Antibody Fv variants against a bacterial EthD domain-containing protein

Target, a bacterial EthD domain-containing protein: MYRLIVCYGHPDSRTAFDQYYHSTHRPLADKIPGVRQWHAGKCTTPDGSKPPYYLVAELVFDSKHAMEAGLASPEGQAAAADIDNFATGGVTMLITDDWTTADSRESR

Starting Fv, numbered sequentially along each chain: VH: EVTLKESGPALVKPTQTLTLTCTFSGFGTLLNMGLLGWIRQPPGKALEWLANIYWNDDKYYNPSLKNRLTISKDTSKNQVVLTMTNMDPVDTATYYCARLGIFFQNVWGQGTMVTVSS VL: DIQMTQSPSSLSASVGDRVTITCLASEDIDNDLAWYQQKPGKAPKLLIYAADLLQSGVPSRFSGSGSGTDYTLTISSLQPEDFATYYCQQYDSSRWTFGGGTKVEIK

A model of the two together, with the target as the first chain:
């Protein structure tokens, strides 16, 4: 599994970020072809300190090829371009390749 | 829409320094996730890569030309600049800027012809 | 640096022929390979990226295949407008390298 990890910095307005993300950005991202799972959540830390990011999203693809095709699609381009409309705290993206893709324990 | 445009002199005398500017638009936040590079093509010959610059200011040069090349960016002007010192007639070529994104967009400029002669 | 060995350097073919062009990388490039078409006086045009993904607007007669070090561009039924020079490029490294080009001439 290949994963696109999208880390959003703390926005100028949490209310504006949350409203736009749910009403506009998520529907655009839902159209990206090849996404098997989509996860997002607000961040906390184990000791209660301020996390380095406000929200982390994860888009899961079957493979590197599937991720590249999805992100290069018109839908992927539209979702990526939309980030500038709400991510006032910036964005960091990471790509991970699962180490345990053959481990079936998590699939039960 | 993502676009790139090269600008610079059409004629350079031997030994002079060439300065080329690539102006880019349409990248938004995605600029942070790709790189811009310079490629040249002498008339009738193959494409030759010159230099790349990442958003984090990491720079990479063609090893055969590295002492002659400098690449820099000015993100406030949406520009990447290449300088090439000690120009010679063999450096006569069409110079392209190009972007290869992590995600999906390979974009080339139209190219600018640079002739090196006395 | 990753060396790209492209073959053949030129070929002649008739309209309707199947054309195959190969690139060999000096090391595994993990499918980070692009194919370009270039016509005289024009900038290169992207055909294929990620070894086998077709760029938007490119005819389906173009296809890419391969993995590791061995990559292939195929034109399934050559058309008159396919007269051009073709280049492969690896982008696995921060230092891009191009193949030497293949000139395709229509008989």
């Amino acid at each position: 599994m290949y994963r696109l990890i999208v880390c959003y910095g703390h926005p100028d307005s949490r209310t504006a970020f949350d409203q736009y993300y749910h009403s506009t950005h998520r529907p655009l991202a839902d159209k990206i072809p090849g996404v098997r799972q989509w996860h997002a959540g607000k961040c906390t830390t184990p000791d209660g300190s301020k996390p380095p990011y406000y929200l982390v999203a994860e888009l899961v693809f079957d493979s590197k090829h599937a991720m590249e095709a999805g992100l290069a699609s018109p839908e992927g381009q539209a979702a990526a371009a939309d980030i500038d409309n709400f991510a006032t705290g910036g964005v960091t993206m990471l790509i991970t390749d699962d180490w345990t893709t053959a481990d079936s324990r998590e699939s039960r | 829409e993502v676009t790139l445009k090269e600008s610079g002199p059409a004629l350079v005398k031997p030994t002079q320094t060439l300065t080329l500017t690539c102006t880019f638009s349409g990248f938004g936040t995605l600029l942070n996730m790709g790189l811009l590079g310079w490629i040249r093509q002498p008339p009738g010959k193959a494409l030759e890569w010159l230099a790349n610059i990442y958003w984090n200011d990491d720079k990479y040069y063609n090893p055969s030309l590295k002492n002659r090349l400098t690449i820099s960016k000015d993100t406030s002007k949406n520009q990447v600049v290449l300088t090439m010192t000690n120009m010679d007639p063999v450096d006569t070529a069409t110079y392209y800027c190009a972007r290869l994104g992590i995600f999906f967009q390979n974009v080339w400029g139209q190219g600018t012809m640079v002739t090196v002669s006395s | 640096d990753i060396q790209m060995t492209q073959s053949p350097s030129s070929l002649s073919a008739s309209v309707g022929d199947r054309v195959t062009i190969t690139c060999l990388a000096s090391e595994d490039i993990d499918n980070d390979l692009a194919w370009y078409q270039q016509k005289p006086g024009k900038a290169p045009k992207l055909l294929i990226y990620a070894a086998d993904l077709l760029q938007s607007g490119v005819p389906s007669r173009f296809s890419g295949s391969g993995s590791g070090t061995d990559y292939t561009l195929t034109i399934s039924s050559l058309q008159p407008e396919d007269f051009a020079t073709y280049y492969c490029q690896q982008y696995d490294s921060s230092r891009w390298t191009f193949g030497g080009g293949t000139k395709v001439e229509i008989k």

Nothing was measured in the laboratory; every structure and outcome was a computed prediction.

Design 1 combined heavy-chain L36Y (CDR-H1), F104W and N106F (both CDR-H3) with light-chain D32S (CDR-L1). Of the original residues, only light-chain D32 had engaged the target steadily, forming a salt bridge with its K64 near the like-charged E68. The mutant was classified as affinity-enhancing by prediction and became the current lead. Heavy-chain W104 packed against target M67, E68, L71 and I95, heavy-chain Y36 and F106 made no lasting contact, and light-chain S32 only grazed target K64. The large indole on a mostly hydrophobic patch plausibly helped, although no mutation was isolated.

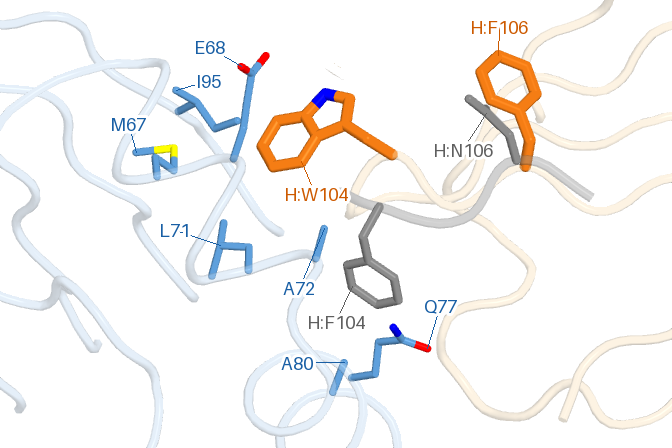
Heavy-chain F104W and N106F near target M67, E68, L71 and I95, with old side chains gray, new ones orange and target residues blue. Throughout, dashed lines are the polar contacts of just the one model drawn; the text goes by what most predictions agree on, which may be fewer bonds.

Design 2 carried heavy-chain T29S (CDR-H1), I102T and Q105R (both CDR-H3), and light-chain L53G (CDR-L2). The three heavy-chain residues had contacted target D84, M93, and A72 with Q77, respectively; light-chain L53 had rested on target H65, E68 and A69. Binding was predicted to be far looser than for the current lead, which was kept. No reliable pose emerged, but losing two nonpolar side chains may have weakened packing.

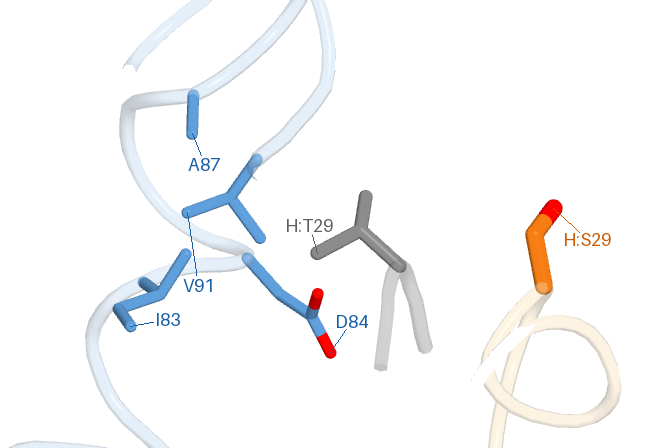
Heavy-chain T29S, overlaid on the earlier pose, near target I83, D84 and V91.

Design 3 paired heavy-chain L30S (CDR-H1) with light-chain D92H (CDR-L3). The leucine had packed against target A80, and the aspartate had lacked a steady partner. The prediction was essentially no change in binding, and neither mutation was adopted. Heavy-chain S30 hydrogen-bonded to target D84, perhaps offsetting the lost packing, while light-chain H92 remained unengaged.

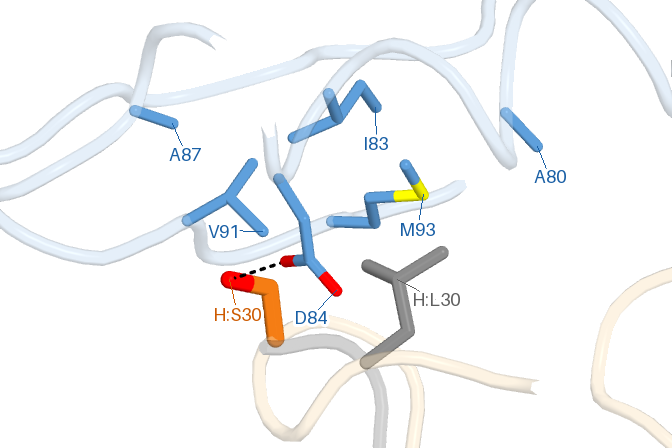
Heavy-chain L30S near target A80, I83 and D84.

Design 4 introduced heavy-chain L30I and F103A. The leucine had touched target A80, and the CDR-H3 phenylalanine had lain against target L4, L71, A80 and M93. In this variant the modelled interaction was weakened, so the current lead stood. The pose was uncertain, though a methyl group would probably leave much of the ring's hydrophobic site unfilled.

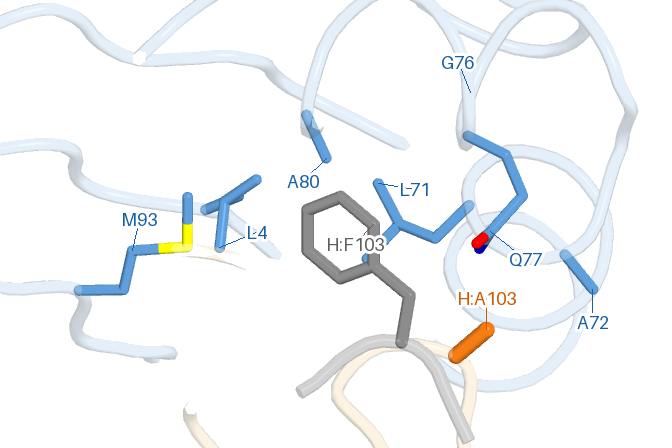
Heavy-chain F103A near target L4, L71, A80 and M93.

Design 5 comprised heavy-chain M33W (CDR-H1) and I102F with light-chain L53V. Both heavy-chain residues had packed against target M93, and the light-chain leucine against target H65, E68 and A69. Predicted affinity was reduced, and the mutations were dropped. No contacts could be assigned with confidence; crowding near target M93 and the shorter reach of valine were both possible causes.

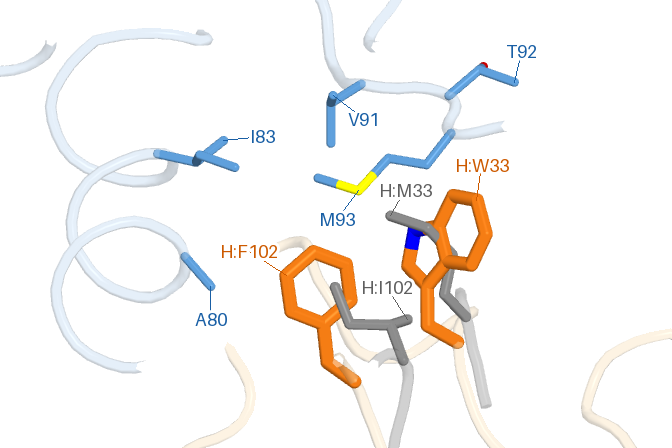
Heavy-chain M33W and I102F near target I83, V91 and M93.

Design 6 contained heavy-chain L30Y and F103V, replacing the leucine beside target A80 and the ring among target L4, L71, A80 and M93. The prediction classed it as strongly affinity-reducing, and the current lead was retained. With no trustworthy pose, poor filling by the small, branched valine could not be distinguished from a poor fit of the bulky tyrosine.

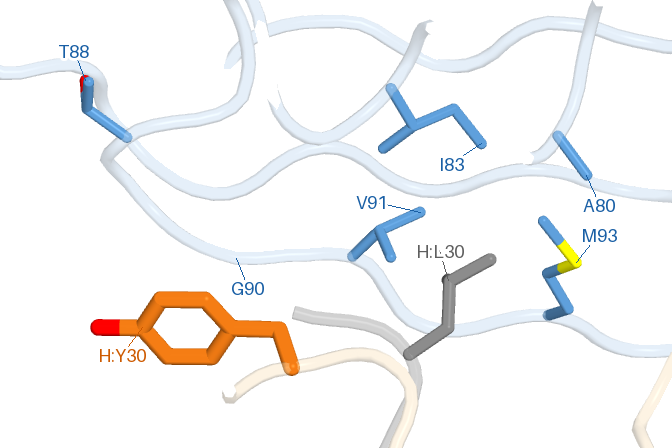
Heavy-chain L30Y, overlaid on the earlier pose, near target A80, I83 and V91.

Design 7 joined heavy-chain I102F and F103S to light-chain D52Q and L53T. The heavy-chain pair had covered the hydrophobic patch around target M93. In CDR-L2, the aspartate had hydrogen-bonded to target H65, and the leucine had lain along the same helix. The variant was expected to bind far more loosely than the current lead and was set aside. It could not be placed reliably, possibly because the mutations disturbed both chains' footholds at once.

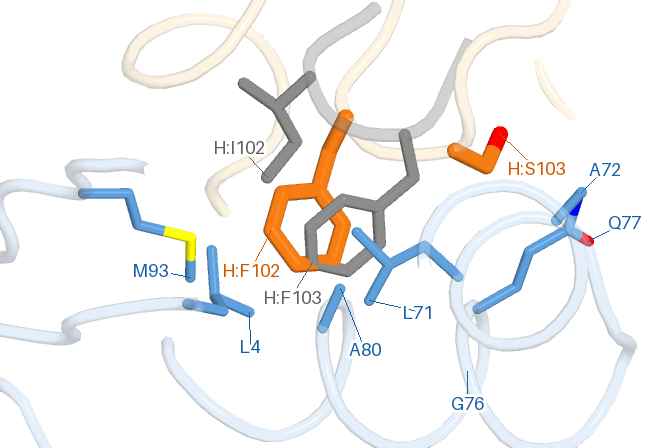
Heavy-chain F103S and I102F near target L4, L71, A80 and M93.

Design 8 carried heavy-chain T29Y, I102W and F103W. The threonine had hydrogen-bonded to target D84, the isoleucine had touched target M93, and the phenylalanine had occupied the adjoining hydrophobic site. The result was a worse predicted binder, which was not carried forward. Its pose was unresolved; adjacent tryptophans may have been too bulky, although the tyrosine could also have contributed.

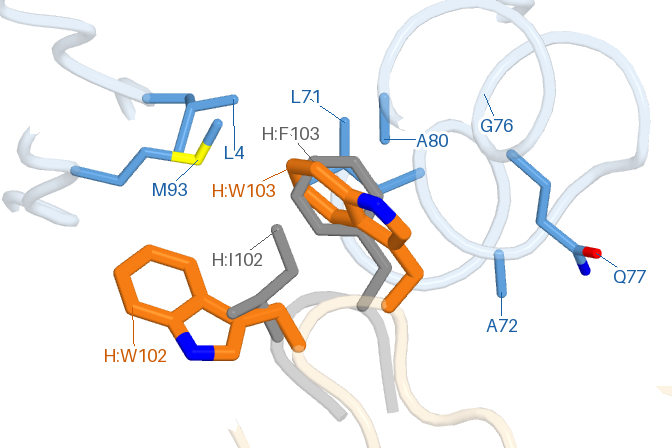
Heavy-chain F103W and I102W near target L71, Q77, A80 and M93.

Design 9 paired heavy-chain Q105R with light-chain S32W. The glutamine had hydrogen-bonded to the backbone of target A72 and touched target Q77, whereas the serine had only brushed target K64. The computed interaction was strengthened in this variant, which became the current lead. Heavy-chain R105 formed a salt bridge with target E68 and packed against target A72, and light-chain W32 covered target K64 and E68. Nearby, heavy-chain F103 gained a backbone hydrogen bond to target Q77, heavy-chain W104 exchanged target E68 and L71 for Q77 and A80, and heavy-chain I102 left target M93. Charge pairing, added packing or this rearrangement could each have helped.

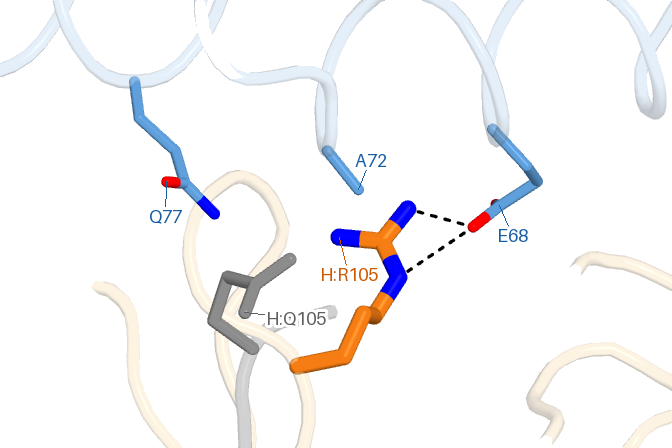
Heavy-chain Q105R near target E68, A72 and Q77.

Design 10 combined heavy-chain L30V and R105Q with light-chain D30Y (CDR-L1). The leucine had touched target A80, while the arginine and aspartate had formed salt bridges with target E68 and K64, respectively. Predicted affinity was greatly reduced, leaving the current lead in place. No dependable pose was obtained. Removing both charged partners together was a possible cause, but the separate costs were unknown.

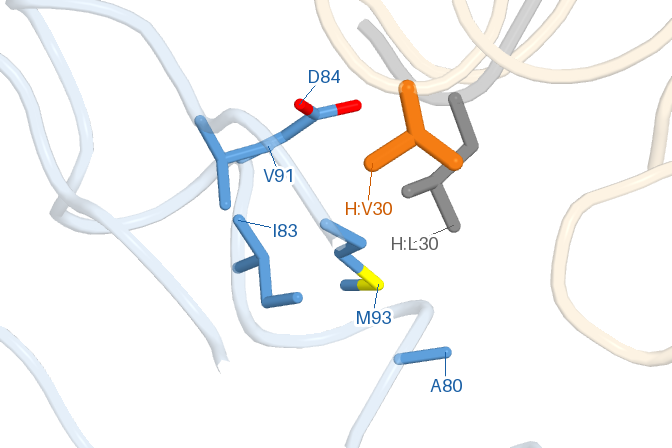
Heavy-chain L30V near target A80, I83 and D84.

Design 11 introduced heavy-chain T29I and light-chain S56H (CDR-L2). The threonine's backbone had hydrogen-bonded to target D84, and the serine had rested on target P74. The mutant was classed as affinity-neutral in the prediction and was not adopted. Both contacts persisted, and heavy-chain I29 added packing against target D84, G90 and V91, while heavy-chain F103 lost touch with target G76. A bond made through the backbone may explain why this side-chain exchange was tolerated.

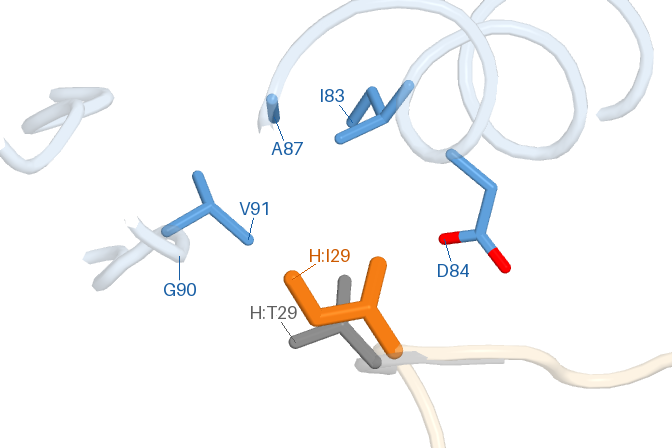
Heavy-chain T29I near target D84, G90 and V91.

Design 12 altered CDR-H3 with heavy-chain L100H, G101D and R105Q. Only the arginine had contacted the target steadily, at E68 and A72. Binding was predicted to be tighter, and this design became the current lead. Heavy-chain Q105 still packed against target A72 but lacked the salt bridge, and heavy-chain H100 and D101 had no steady target partners. Heavy-chain F103 and W104 lost contact with target G76 and A80, respectively. The contacts did not explain the gain; an effect on loop shape was conceivable.

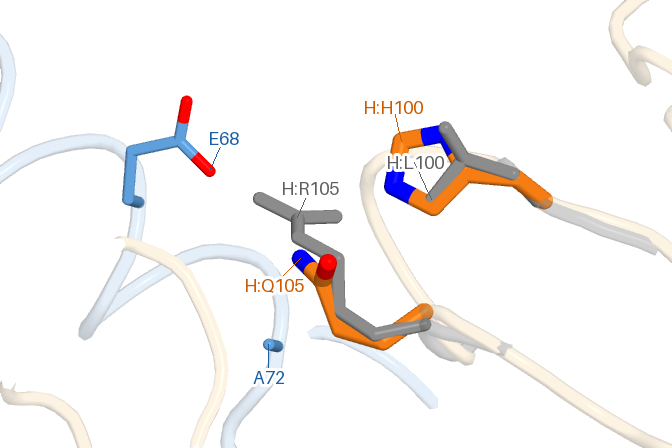
Heavy-chain R105Q and L100H with target E68 and A72.

Design 13 carried light-chain W32D and Y49F. The tryptophan had lain against target K64 and E68, and the framework tyrosine against target A72. This gave a better predicted binder and a new current lead. Light-chain D32 regained its salt bridge with target K64, despite the nearby E68, and light-chain F49 kept the contact with target A72. Charge pairing may have outweighed packing in this background, or a ring without the hydroxyl may have better suited the nonpolar alanine.

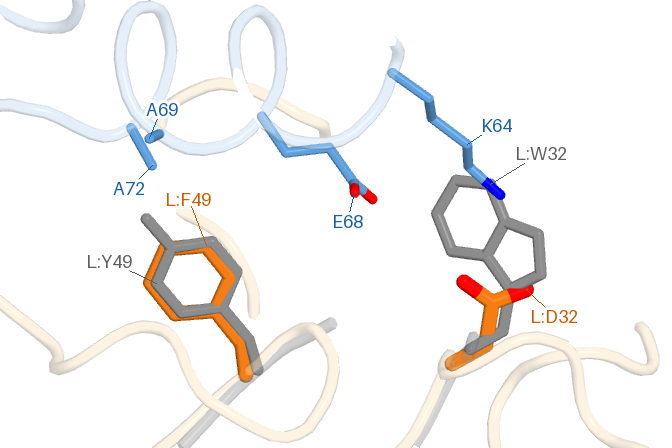
Light-chain W32D and Y49F near target K64, E68 and A72.

Design 14 comprised heavy-chain F27N, G28N and F103G. The first two residues, in CDR-H1, had merely skimmed target D84; the third had packed against target L71, A80 and M93 and bonded through its backbone to target Q77. In this variant the modelled interaction was greatly weakened, and the current lead was kept. The pose shifted, with heavy-chain G103 making only glancing contacts and heavy-chain I102 and W104 changing partners. New hydrogen bonds from heavy-chain N27 and N28 to target A81 and D84 apparently did not compensate. Loss of the central ring was the likeliest cause, although it was not isolated.

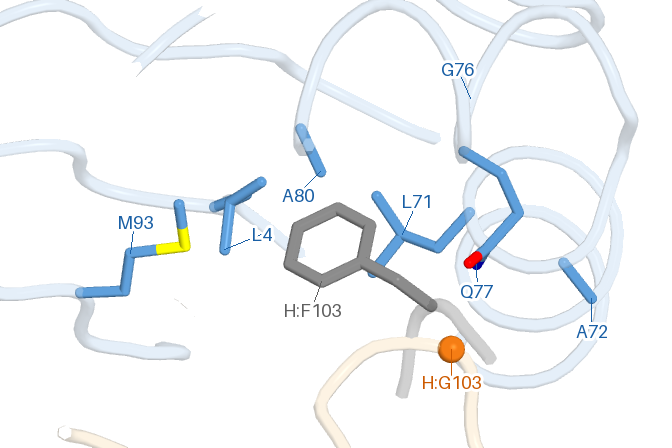
Heavy-chain F103G near target L71, Q77, A80 and M93.

Design 15 contained heavy-chain G28N, T29N and I102W. The glycine had grazed target D84, the threonine had hydrogen-bonded to it, and the isoleucine had touched target L71. Predicted affinity was about unchanged, and the mutations were not retained. Both asparagines hydrogen-bonded to target D84, while heavy-chain W102 spread across target K64, M67, E68, L71 and I95 and formed a backbone hydrogen bond with target A72. However, heavy-chain L30 and Q105 lost their packing against target A80 and A72, so gains and losses may have cancelled.

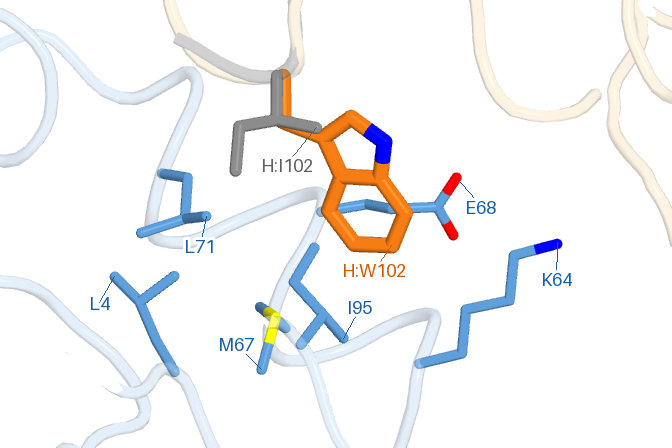
Heavy-chain I102W near target K64, M67, E68, L71 and I95.

Design 16 combined heavy-chain F27V with light-chain D32E and S56A. The phenylalanine and serine had scarcely reached target D84 and P74, respectively, and the aspartate had paired with target K64. Binding was expected to be on par with the current lead, which stayed. Light-chain E32 kept the salt bridge and the proximity to target E68, and the other two contacts remained marginal. Preserving the negative charge probably made that exchange easy to accommodate.

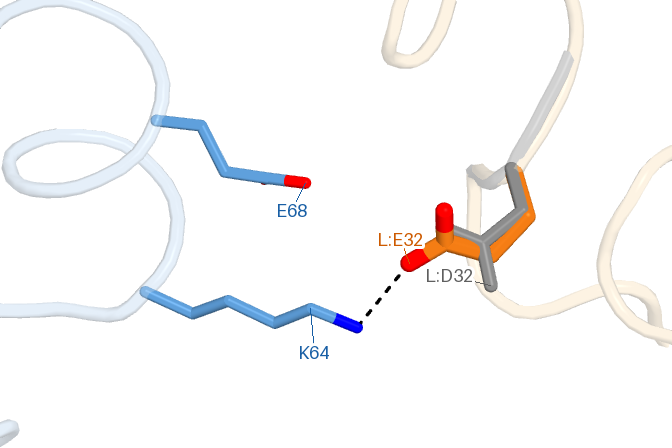
Light-chain D32E near target K64 and E68.

The best design overall was design 13, which was predicted to bind far better than the starting Fv. It carried heavy-chain L36Y, L100H, G101D, F104W and N106F, together with light-chain Y49F; heavy-chain Q105 and light-chain D32 had returned to their starting identities.

Sequence of design 13: VH: EVTLKESGPALVKPTQTLTLTCTFSGFGTLLNMGLYGWIRQPPGKALEWLANIYWNDDKYYNPSLKNRLTISKDTSKNQVVLTMTNMDPVDTATYYCARHDIFWQFVWGQGTMVTVSS VL: DIQMTQSPSSLSASVGDRVTITCLASEDIDNDLAWYQQKPGKAPKLLIFAADLLQSGVPSRFSGSGSGTDYTLTISSLQPEDFATYYCQQYDSSRWTFGGGTKVEIK

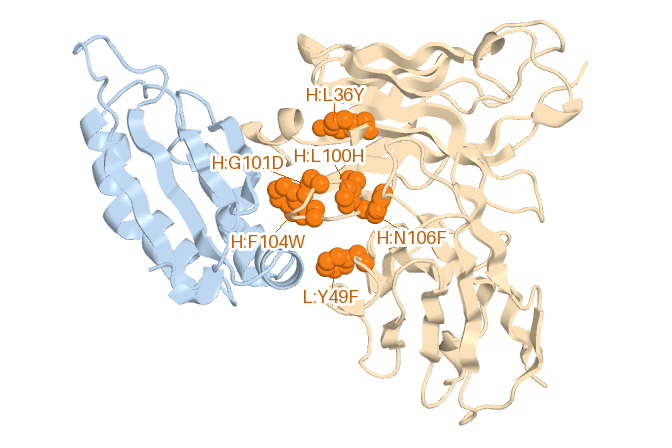
The whole final complex, with the target pale blue, the binder pale orange and side chains that differ from the start as orange spheres.

Taken together, the predictions favored a hydrophobic CDR-H3 flanked by polar contacts. In the confidently modelled final complex, heavy-chain F103 lay against target L71, A80 and M93, heavy-chain W104 against target Q77 and A81, and heavy-chain I102 against target L71. Medium-sized nonpolar side chains, heavy-chain L30 and M33, added packing against target A80 and M93, while heavy-chain T29 hydrogen-bonded to target D84, partly through its backbone. Acidic light-chain residues at positions 30 and 32 paired with target K64, and light-chain D52 bonded to target H65. Light-chain L53 and F49, with heavy-chain Q105, covered the target helix from H65 to A72.

The predictions disfavored every design that replaced heavy-chain F103, shortened light-chain L53, enlarged heavy-chain M33 or removed the charge of light-chain D30, although these mutations always came with others and the last two were each tried once. They tolerated several side chains at heavy-chain position 29 and light-chain position 56, and did not consistently reward extra bulk or extra contacts.